Researcher: The target is a phosphopantetheine-binding protein from Betaproteobacteria: MNLLFSEEAASLASHIETSAYLAPGELVSTAPLFSAGIIDSMSLIELIAFTEKRFDIRVPAEDITLDNWDSLERILAYIARKRG

The starting antibody Fv, numbered sequentially along each chain, is: VH: QVQLQESGPGLVKPSETLSLTCTVSGGSISSSNYDWGWIRQPPGKGLEWIGSISHRGNTIYNPSLKSRVTISVDTSKNQFSLKMNSMTAADTAVYYCARTLEPLPPDDGIFYLPTFGYWGQGTLVTVSS VL: QSALTQPPSVSGAPGQRVAISCTGSSANRGAANGGHWYQQLPRTAPKLLIYGSSKRHSGVPDRFSGSQSGTSASLVITGLQPEDEADYFCQSFYYSLRKLVFGTGTKVTVL

Here is the predicted structure of the unmutated complex.
Amino acid sequence: MNLLFSEEAASLASHIETSAYLAPGELVSTAPLFSAGIIDSMSLIELIAFTEKRFDIRVPAEDITLDNWDSLERILAYIARKRG
Amino acid sequence: QVQLQESGPGLVKPSETLSLTCTVSGGSISSSNYDWGWIRQPPGKGLEWIGSISHRGNTIYNPSLKSRVTISVDTSKNQFSLKMNSMTAADTAVYYCARTLEPLPPDDGIFYLPTFGYWGQGTLVTVSS
Amino acid sequence: QSALTQPPSVSGAPGQRVAISCTGSSANRGAANGGHWYQQLPRTAPKLLIYGSSKRHSGVPDRFSGSQSGTSASLVITGLQPEDEADYFCQSFYYSLRKLVFGTGTKVTVL
Repeated sequence: MNLLFSEEAASLASHIETSAYLAPGELVSTAPLFSAGIIDSMSLIELIAFTEKRFDIRVPAEDITLDNWDSLERILAYIARKRG
Repeated sequence: QVQLQESGPGLVKPSETLSLTCTVSGGSISSSNYDWGWIRQPPGKGLEWIGSISHRGNTIYNPSLKSRVTISVDTSKNQFSLKMNSMTAADTAVYYCARTLEPLPPDDGIFYLPTFGYWGQGTLVTVSS
Repeated sequence: QSALTQPPSVSGAPGQRVAISCTGSSANRGAANGGHWYQQLPRTAPKLLIYGSSKRHSGVPDRFSGSQSGTSASLVITGLQPEDEADYFCQSFYYSLRKLVFGTGTKVTVL
């Protein structure tokens, strides 16, 4: 397992927890984010910017969907597809 | 149908702070998942976004104005407000408040970039020289 | 760099077709949900016409259509009417800059 990927995944989880006013470690990877209303559109903008910088990818607007972004699990799967 | 109305002074002296309020009717700021924004337009010129605030109170500001702008919500009055410090003649403009078209989550599962579907009538603010 | 460039003016006779371009820098996101268009009649607030590059807002006549290719967007008005005489603005959002940007504006004149 790549330790950088594990650290990157943890940094993404921490970013989301901060945006959602969750305690460290509280985020459930499958929990809906936007559809459950726990993070908002401004947090989405910041999350996209963070993800592009942290993971060195480009996120085109057509990829900004609930299927790709509505949980930590979905975001990590999306990042894996963009890198691979 | 949601309606927005700007209010505040039409005249501001140089170096003073502008304070504007947008009163929302036909919808509730606190019970809806919309974003709320301020946009301005100098006479005869184009539109400039000032900033926006989410239903959770998070803000995002135009980077060129960020150091002197504050947007806030008063849920008890169903209003959101703009403060802009250090006004100059270049800030003379019509100021609009607006709401985004779609709430979260969107029906088709696609997050549209901020788009302002409903606008107030606008209020002219003149900065006297 | 972050500007959305539009022609300053276009004109047409009643019944004609006019098109308005909106061209961003290479940093613009030209995706389906990125381009929006507003109409501003004289001395009134802007009104949303087109969102997500091609979707018409409620009540917008079907003679208004939008499209996008690469970093450019287009608003087309077919069957031009006298009431279409207005200013038209495109709009997008730059994630890297966290900035909402309006185009330079186009005055449509009906001859």

Modeller: All structures and binding changes here are computed predictions, unconfirmed by measurement.

Researcher: How does heavy-chain D107N+L113I rank against the starting design?

Modeller: About level in predicted binding, so the start remains the parent. Neither CDR-H3 position has a steady target contact before or after, which may be why removing a charge and reshaping a hydrophobic side chain matter little.

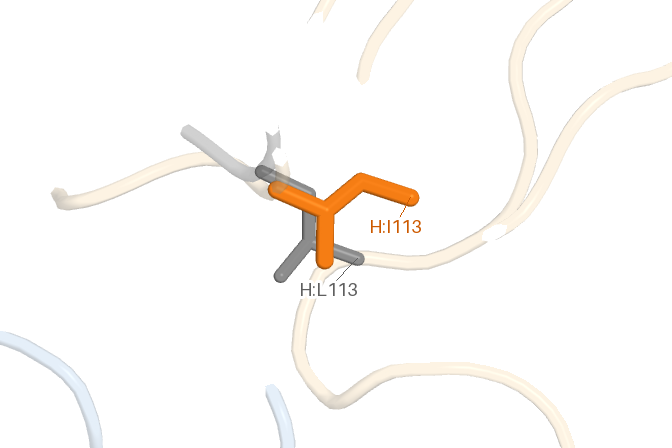
Heavy-chain L113I, with no target residue near enough to draw; close-ups show old side chains in gray, new ones in orange and target residues in blue. Only one of the repeated predictions is pictured each time, with dashes for its possible hydrogen bonds; the text goes by what most predictions agree on, which may be fewer bonds.

Researcher: Is binding preserved, improved or reduced following heavy-chain S54D+R56S?

Modeller: Greatly reduced, by prediction, so the parent stays. In CDR-H2, S54 hydrogen-bonds to target D40, whereas aspartate sets one negative charge beside another. Shortening heavy-chain R56 also removes its contacts with target Y21, I38 and D40, and the antibody shifts position. Repulsion is a plausible cause, though the mutations are not separated.

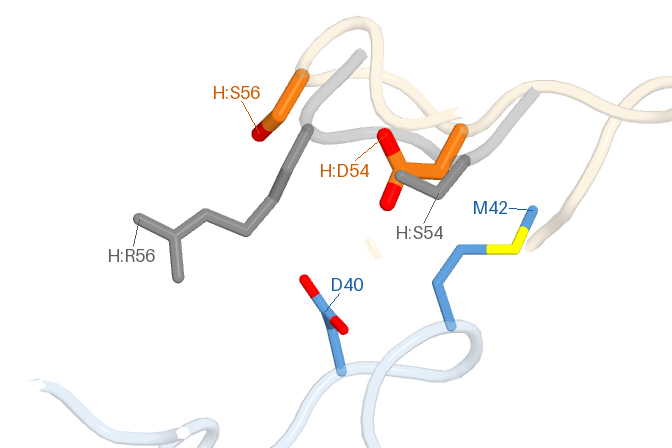
Heavy-chain S54D+R56S near target D40 and M42, with the old binder laid onto the new pose.

Researcher: Does heavy-chain L113I+P114L strengthen or weaken the complex?

Modeller: It strengthens the modelled complex, and this design becomes the parent. Neither old CDR-H3 residue holds a contact. Now I113 rests against target L44 and I45, while L114 grazes target M42 and I45. Replacing proline may let the loop settle against this hydrophobic helix surface. L113I brings no gain alongside D107N, which points to P114L or the combination.

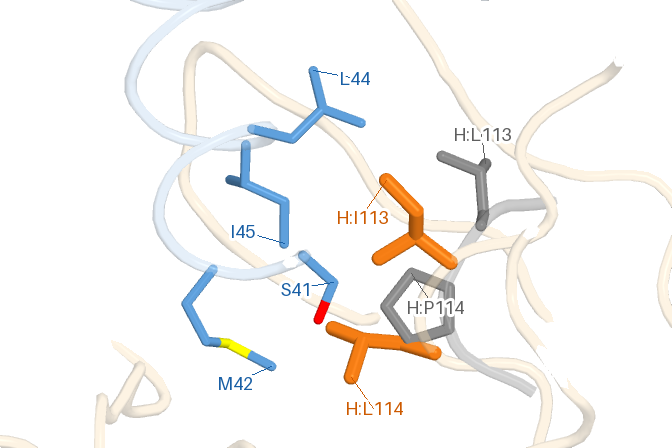
Heavy-chain L113I+P114L beside target S41, M42, L44 and I45.

Researcher: Does heavy-chain I110L+F111W give better affinity than the parent has?

Modeller: No, predicted affinity is poorer, and both are dropped. Heavy-chain F111 nestles among target F34, L44, I64, T65 and L66, with a backbone hydrogen bond to I64. Tryptophan keeps none of this, perhaps because its double ring is too large. Heavy-chain L110 meets target T65 more firmly than isoleucine does, apparently without compensating.

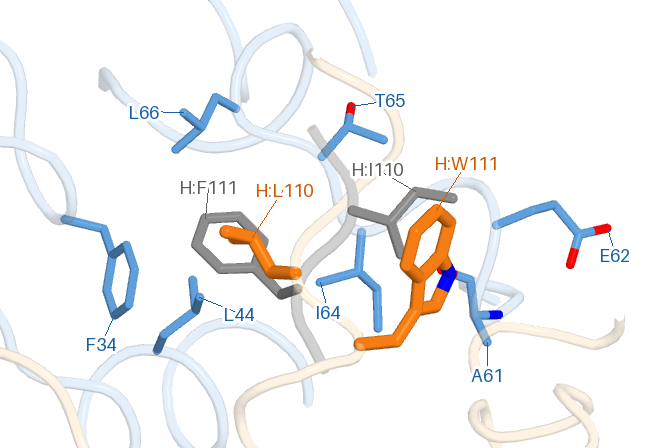
Heavy-chain I110L+F111W with target F34, L44, I64, T65 and L66.

Researcher: What is the expected effect of heavy-chain R56Y+F111Y?

Modeller: It is expected to diminish binding, so the parent stands. Heavy-chain Y56 keeps arginine's contact with target D40 and its hydrogen bond to the G37 backbone, but loses the one to I38. Heavy-chain Y111 loses all of phenylalanine's steady contacts. Its added hydroxyl may be hard to bury in that hydrophobic patch, although either mutation could contribute.

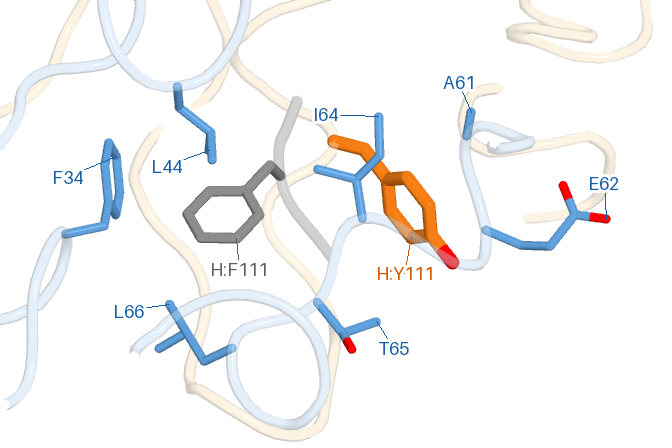
Heavy-chain F111Y with target F34, L44, I64, T65 and L66.

Researcher: Is the effect of heavy-chain G109Q+I110Y+F111S on affinity positive, negative or null?

Modeller: Negative in the prediction, and none is kept. Heavy-chain G109 shares a backbone hydrogen bond with target L66, whereas glutamine only brushes the surface. Heavy-chain Y110 leans on target E62. Serine at heavy-chain 111 touches and hydrogen-bonds to target I64, but seems too small to cover F34, L44 and L66 as the ring does.

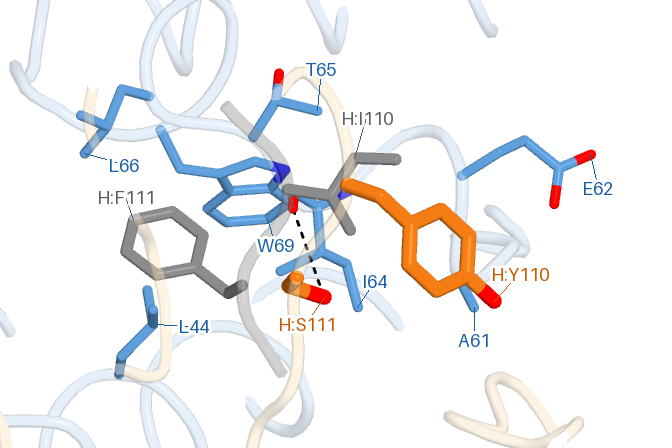
Heavy-chain I110Y+F111S near target L44, E62, I64 and L66.

Researcher: Where does heavy-chain D35R+S54F rank against the parent?

Modeller: Far below it in computed binding, so it is discarded. In CDR-H1, arginine trades D35's hydrogen bond to target S41 for a salt bridge to target D40. Phenylalanine lies against target I38, I39 and D40, but cannot make serine's hydrogen bond. The pose moves, and heavy-chain R56 and N58 lose hydrogen bonds to target I38 and D40, respectively. The added bulk probably disrupts this polar network.

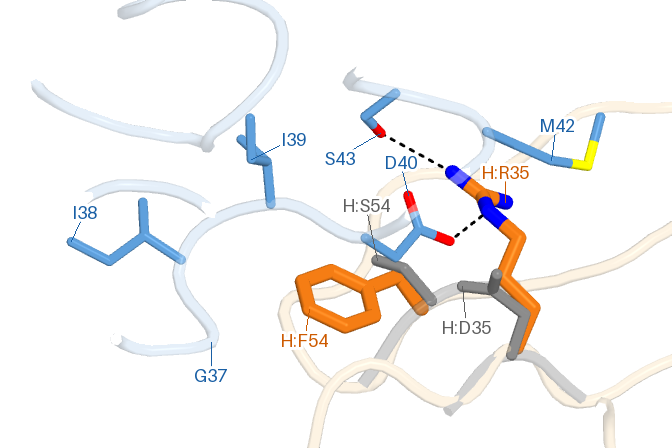
Heavy-chain D35R+S54F near target I38, I39, D40 and M42, with the old binder laid onto the new pose.

Researcher: Does heavy-chain N58D+L114Y with light-chain R98S preserve, improve or reduce binding?

Modeller: It reduces predicted binding, leaving the parent in place. Heavy-chain N58 donates a hydrogen bond to target D40; aspartate bonds to target Y21 instead and brings a like charge near D40. Light-chain R98, in CDR-L3, gives up its salt bridge to target E46. These electrostatic costs may outweigh the closer contact of heavy-chain Y114 with target I45.

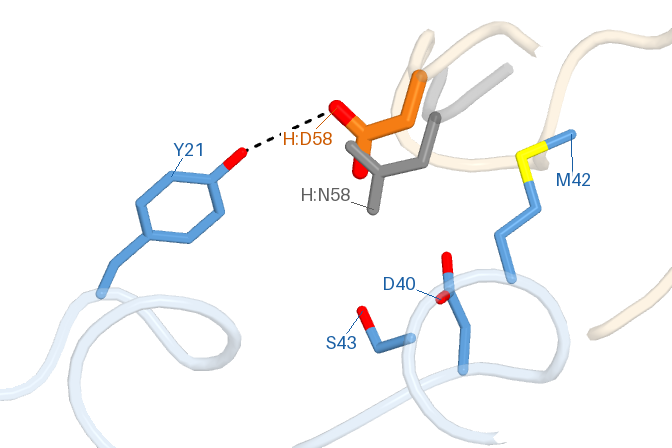
Heavy-chain N58D with target Y21, D40, M42 and S43.

Researcher: Is the complex stronger or weaker with heavy-chain R56S and light-chain N33S?

Modeller: Stronger, as modelled, and both are carried forward. Heavy-chain S56 hydrogen-bonds directly to target D40, replacing arginine's bonds to the target backbone at G37 and I38. Light-chain position 33, in CDR-L1, has no lasting contact in either design. A hydroxyl suits a carboxylate, but these contacts do not establish which mutation helps.

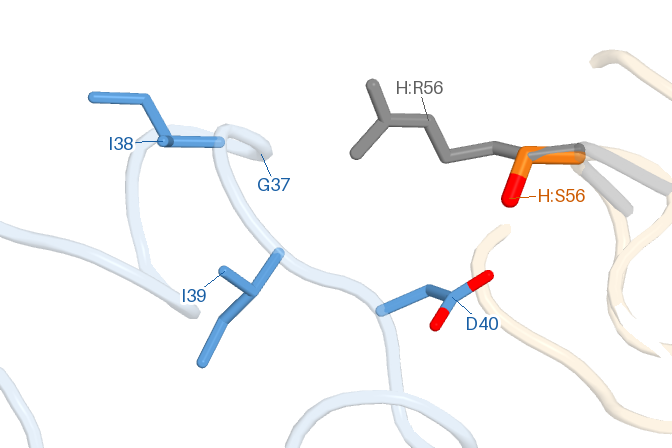
Heavy-chain R56S beside target G37, I38, I39 and D40.

Researcher: Does heavy-chain S56R+E102D improve on this parent's affinity?

Modeller: No, predicted affinity is about equal, and the parent is unchanged. Arginine exchanges serine's bond to target D40 for those to the G37 and I38 backbone, while heavy-chain position 102 stays out of steady contact. Both arrangements at heavy-chain 56 appear workable, which cautions against crediting serine for the previous gain.

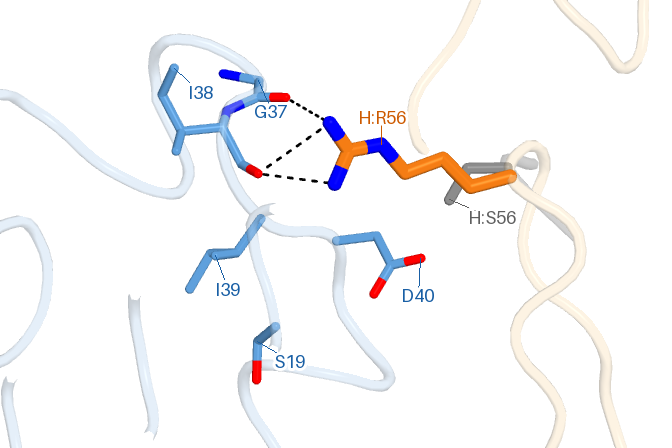
Heavy-chain S56R with target S19 and G37 through D40.

Researcher: What should heavy-chain L104I with light-chain A31F do to binding?

Modeller: Essentially no effect is expected, and neither is adopted. Heavy-chain I104 keeps leucine's contact with target L66 and adds F34, but heavy-chain P103 and F111 lose touch with that same F34. Light-chain F31 lacks alanine's backbone hydrogen bond to target E52 and its contact with V59. Gains and losses may cancel.

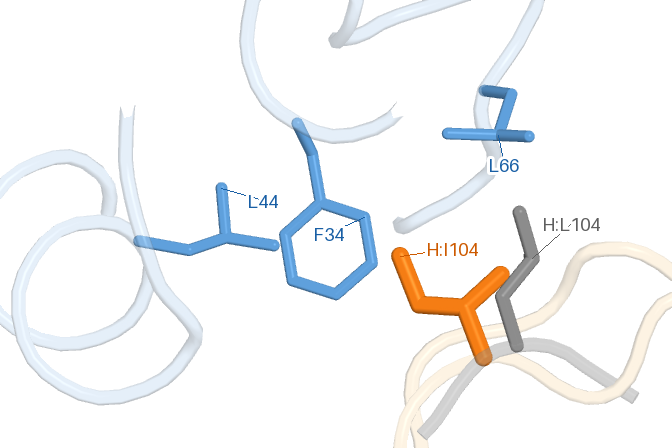
Heavy-chain L104I with target F34, L44 and L66.

Researcher: Is heavy-chain L104I+I110V with light-chain R98N positive, negative or null for affinity?

Modeller: Negative, as computed, so the parent stays. Heavy-chain I104 again reaches target F34 and L66, and heavy-chain V110 skims the same residues as isoleucine. Light-chain N98 merely brushes target I45, and the salt bridge to target E46 is gone. That loss is the likeliest cause, since both designs lacking this arginine fare worse, though neither isolates it.

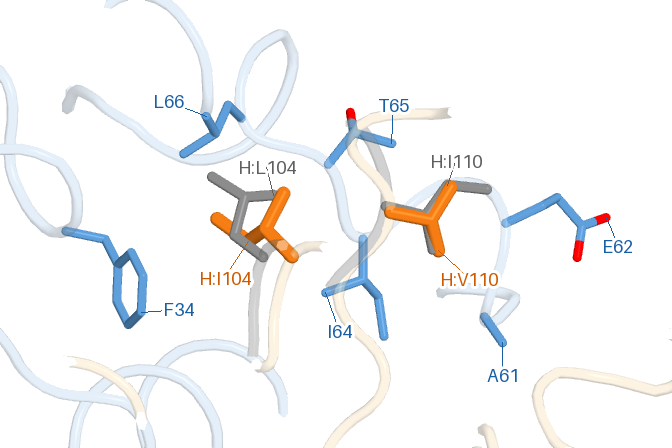
Heavy-chain L104I+I110V near target F34, A61, I64, T65 and L66.

Researcher: How does heavy-chain S32G+S56R with light-chain G34Q rank?

Modeller: Level with the parent in predicted binding, so it is not kept. Heavy-chain position 32, in CDR-H1, makes no steady contact either way, and heavy-chain R56 again swaps the hydrogen bond to target D40 for bonds to the neighbouring backbone. Light-chain Q34 newly reaches target A61, with no evident net benefit.

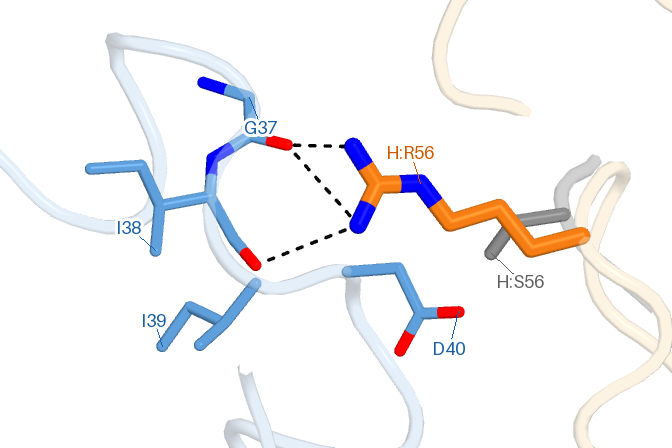
Heavy-chain S56R beside target G37, I38, I39 and D40.

Researcher: Is binding preserved, improved or reduced after heavy-chain I110V with light-chain Y95W?

Modeller: Reduced, the prediction says, and the parent stands. In CDR-L3, tryptophan retains Y95's contacts with target I45, I48 and I64 and adds E52. However, light-chain A31 loses its hold on target E52 and V59, and heavy-chain I60 leaves target I45, so the larger ring may disturb the surrounding fit. Heavy-chain V110 also loses faint contacts with target A61 and E62.

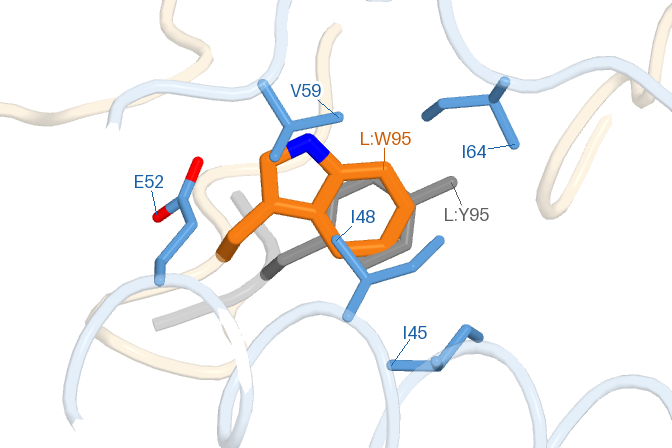
Light-chain Y95W with target I45, I48, E52, V59 and I64.

Researcher: Does heavy-chain S56R+P105D+D107N strengthen or weaken the complex?

Modeller: It is predicted to strengthen it, making this the parent. Arginine again bonds to the target G37 and I38 backbone in place of D40. Neither CDR-H3 position steadily touches the target before or after. Light-chain R29 gains a backbone hydrogen bond to target R58, although their positive charges also approach. Other designs with S56R come out level, so the CDR-H3 mutations may act indirectly; the contacts do not clearly explain the gain.

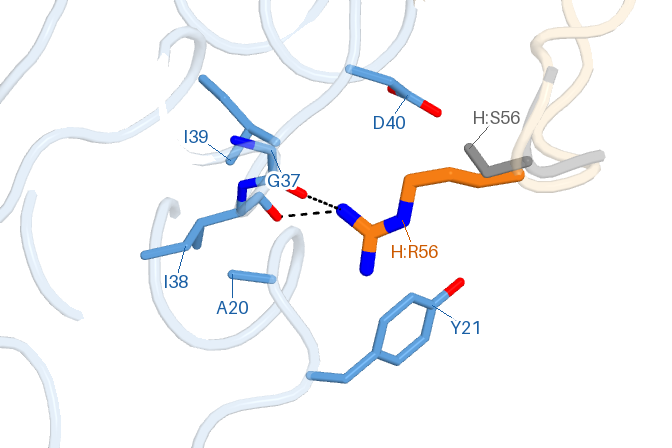
Heavy-chain S56R with target A20, Y21 and G37 through D40.

Researcher: Does heavy-chain N58V+F111E with light-chain R29Q give better affinity?

Modeller: No, far poorer predicted affinity, and none is kept. Heavy-chain E111 only grazes target A61, abandoning phenylalanine's hydrophobic patch, where a charge is probably costly to bury. Heavy-chain L104 and G109 also let go of target L66. Heavy-chain V58 touches target D40 without asparagine's hydrogen bond, and light-chain Q29 loses contact with target R58. All three mutations may contribute.

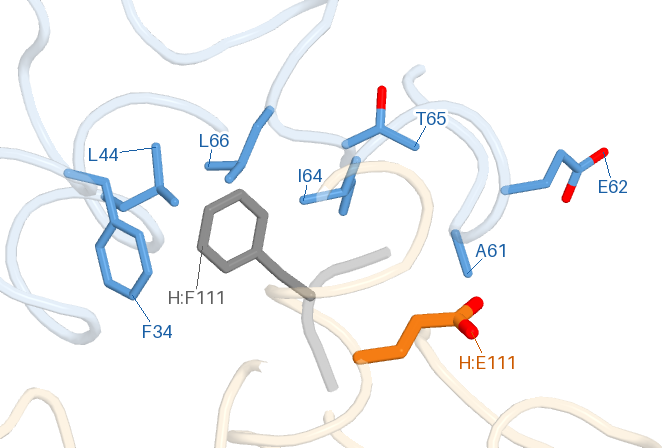
Heavy-chain F111E with target F34, L44, A61, I64 and L66.

Researcher: Which design is best overall?

Modeller: The one carrying heavy-chain P105D+D107N+L113I+P114L and light-chain N33S, with heavy-chain R56 restored. Its predicted binding is far better than the start's, and its interface is modelled with confidence: VH: QVQLQESGPGLVKPSETLSLTCTVSGGSISSSNYDWGWIRQPPGKGLEWIGSISHRGNTIYNPSLKSRVTISVDTSKNQFSLKMNSMTAADTAVYYCARTLEPLDPNDGIFYILTFGYWGQGTLVTVSS VL: QSALTQPPSVSGAPGQRVAISCTGSSANRGAASGGHWYQQLPRTAPKLLIYGSSKRHSGVPDRFSGSQSGTSASLVITGLQPEDEADYFCQSFYYSLRKLVFGTGTKVTVL

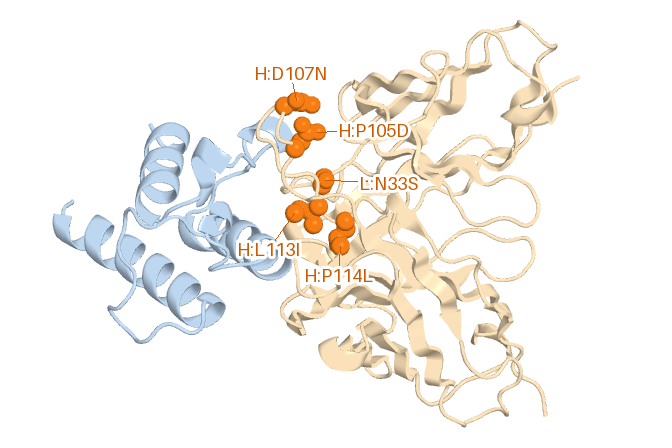
The whole final complex, with the target pale blue, the binder pale orange and side chains that differ from the start as orange spheres.

Researcher: What does this target want from a binder?

Modeller: Around target D40 and S41, the predictions favor compact hydrogen-bonding residues: heavy-chain D35, S54 and N58, with either arginine or serine at heavy-chain 56. The patch formed by target F34, L44, I64 and L66 prefers phenylalanine at heavy-chain 111, supported by CDR-H3 backbone hydrogen bonds. The target helix around I45 suits aliphatic residues at heavy-chain 60, 113 and 114 and the rings of light-chain F93 and Y95, while target E46 pairs with the positive charge of light-chain R98.

Judging from combined mutations, the predictions disfavor acids at heavy-chain 54 or 58, bulk at heavy-chain 35 and 54, tryptophan at light-chain 95, removal of light-chain R98, and larger, polar or charged replacements for heavy-chain F111.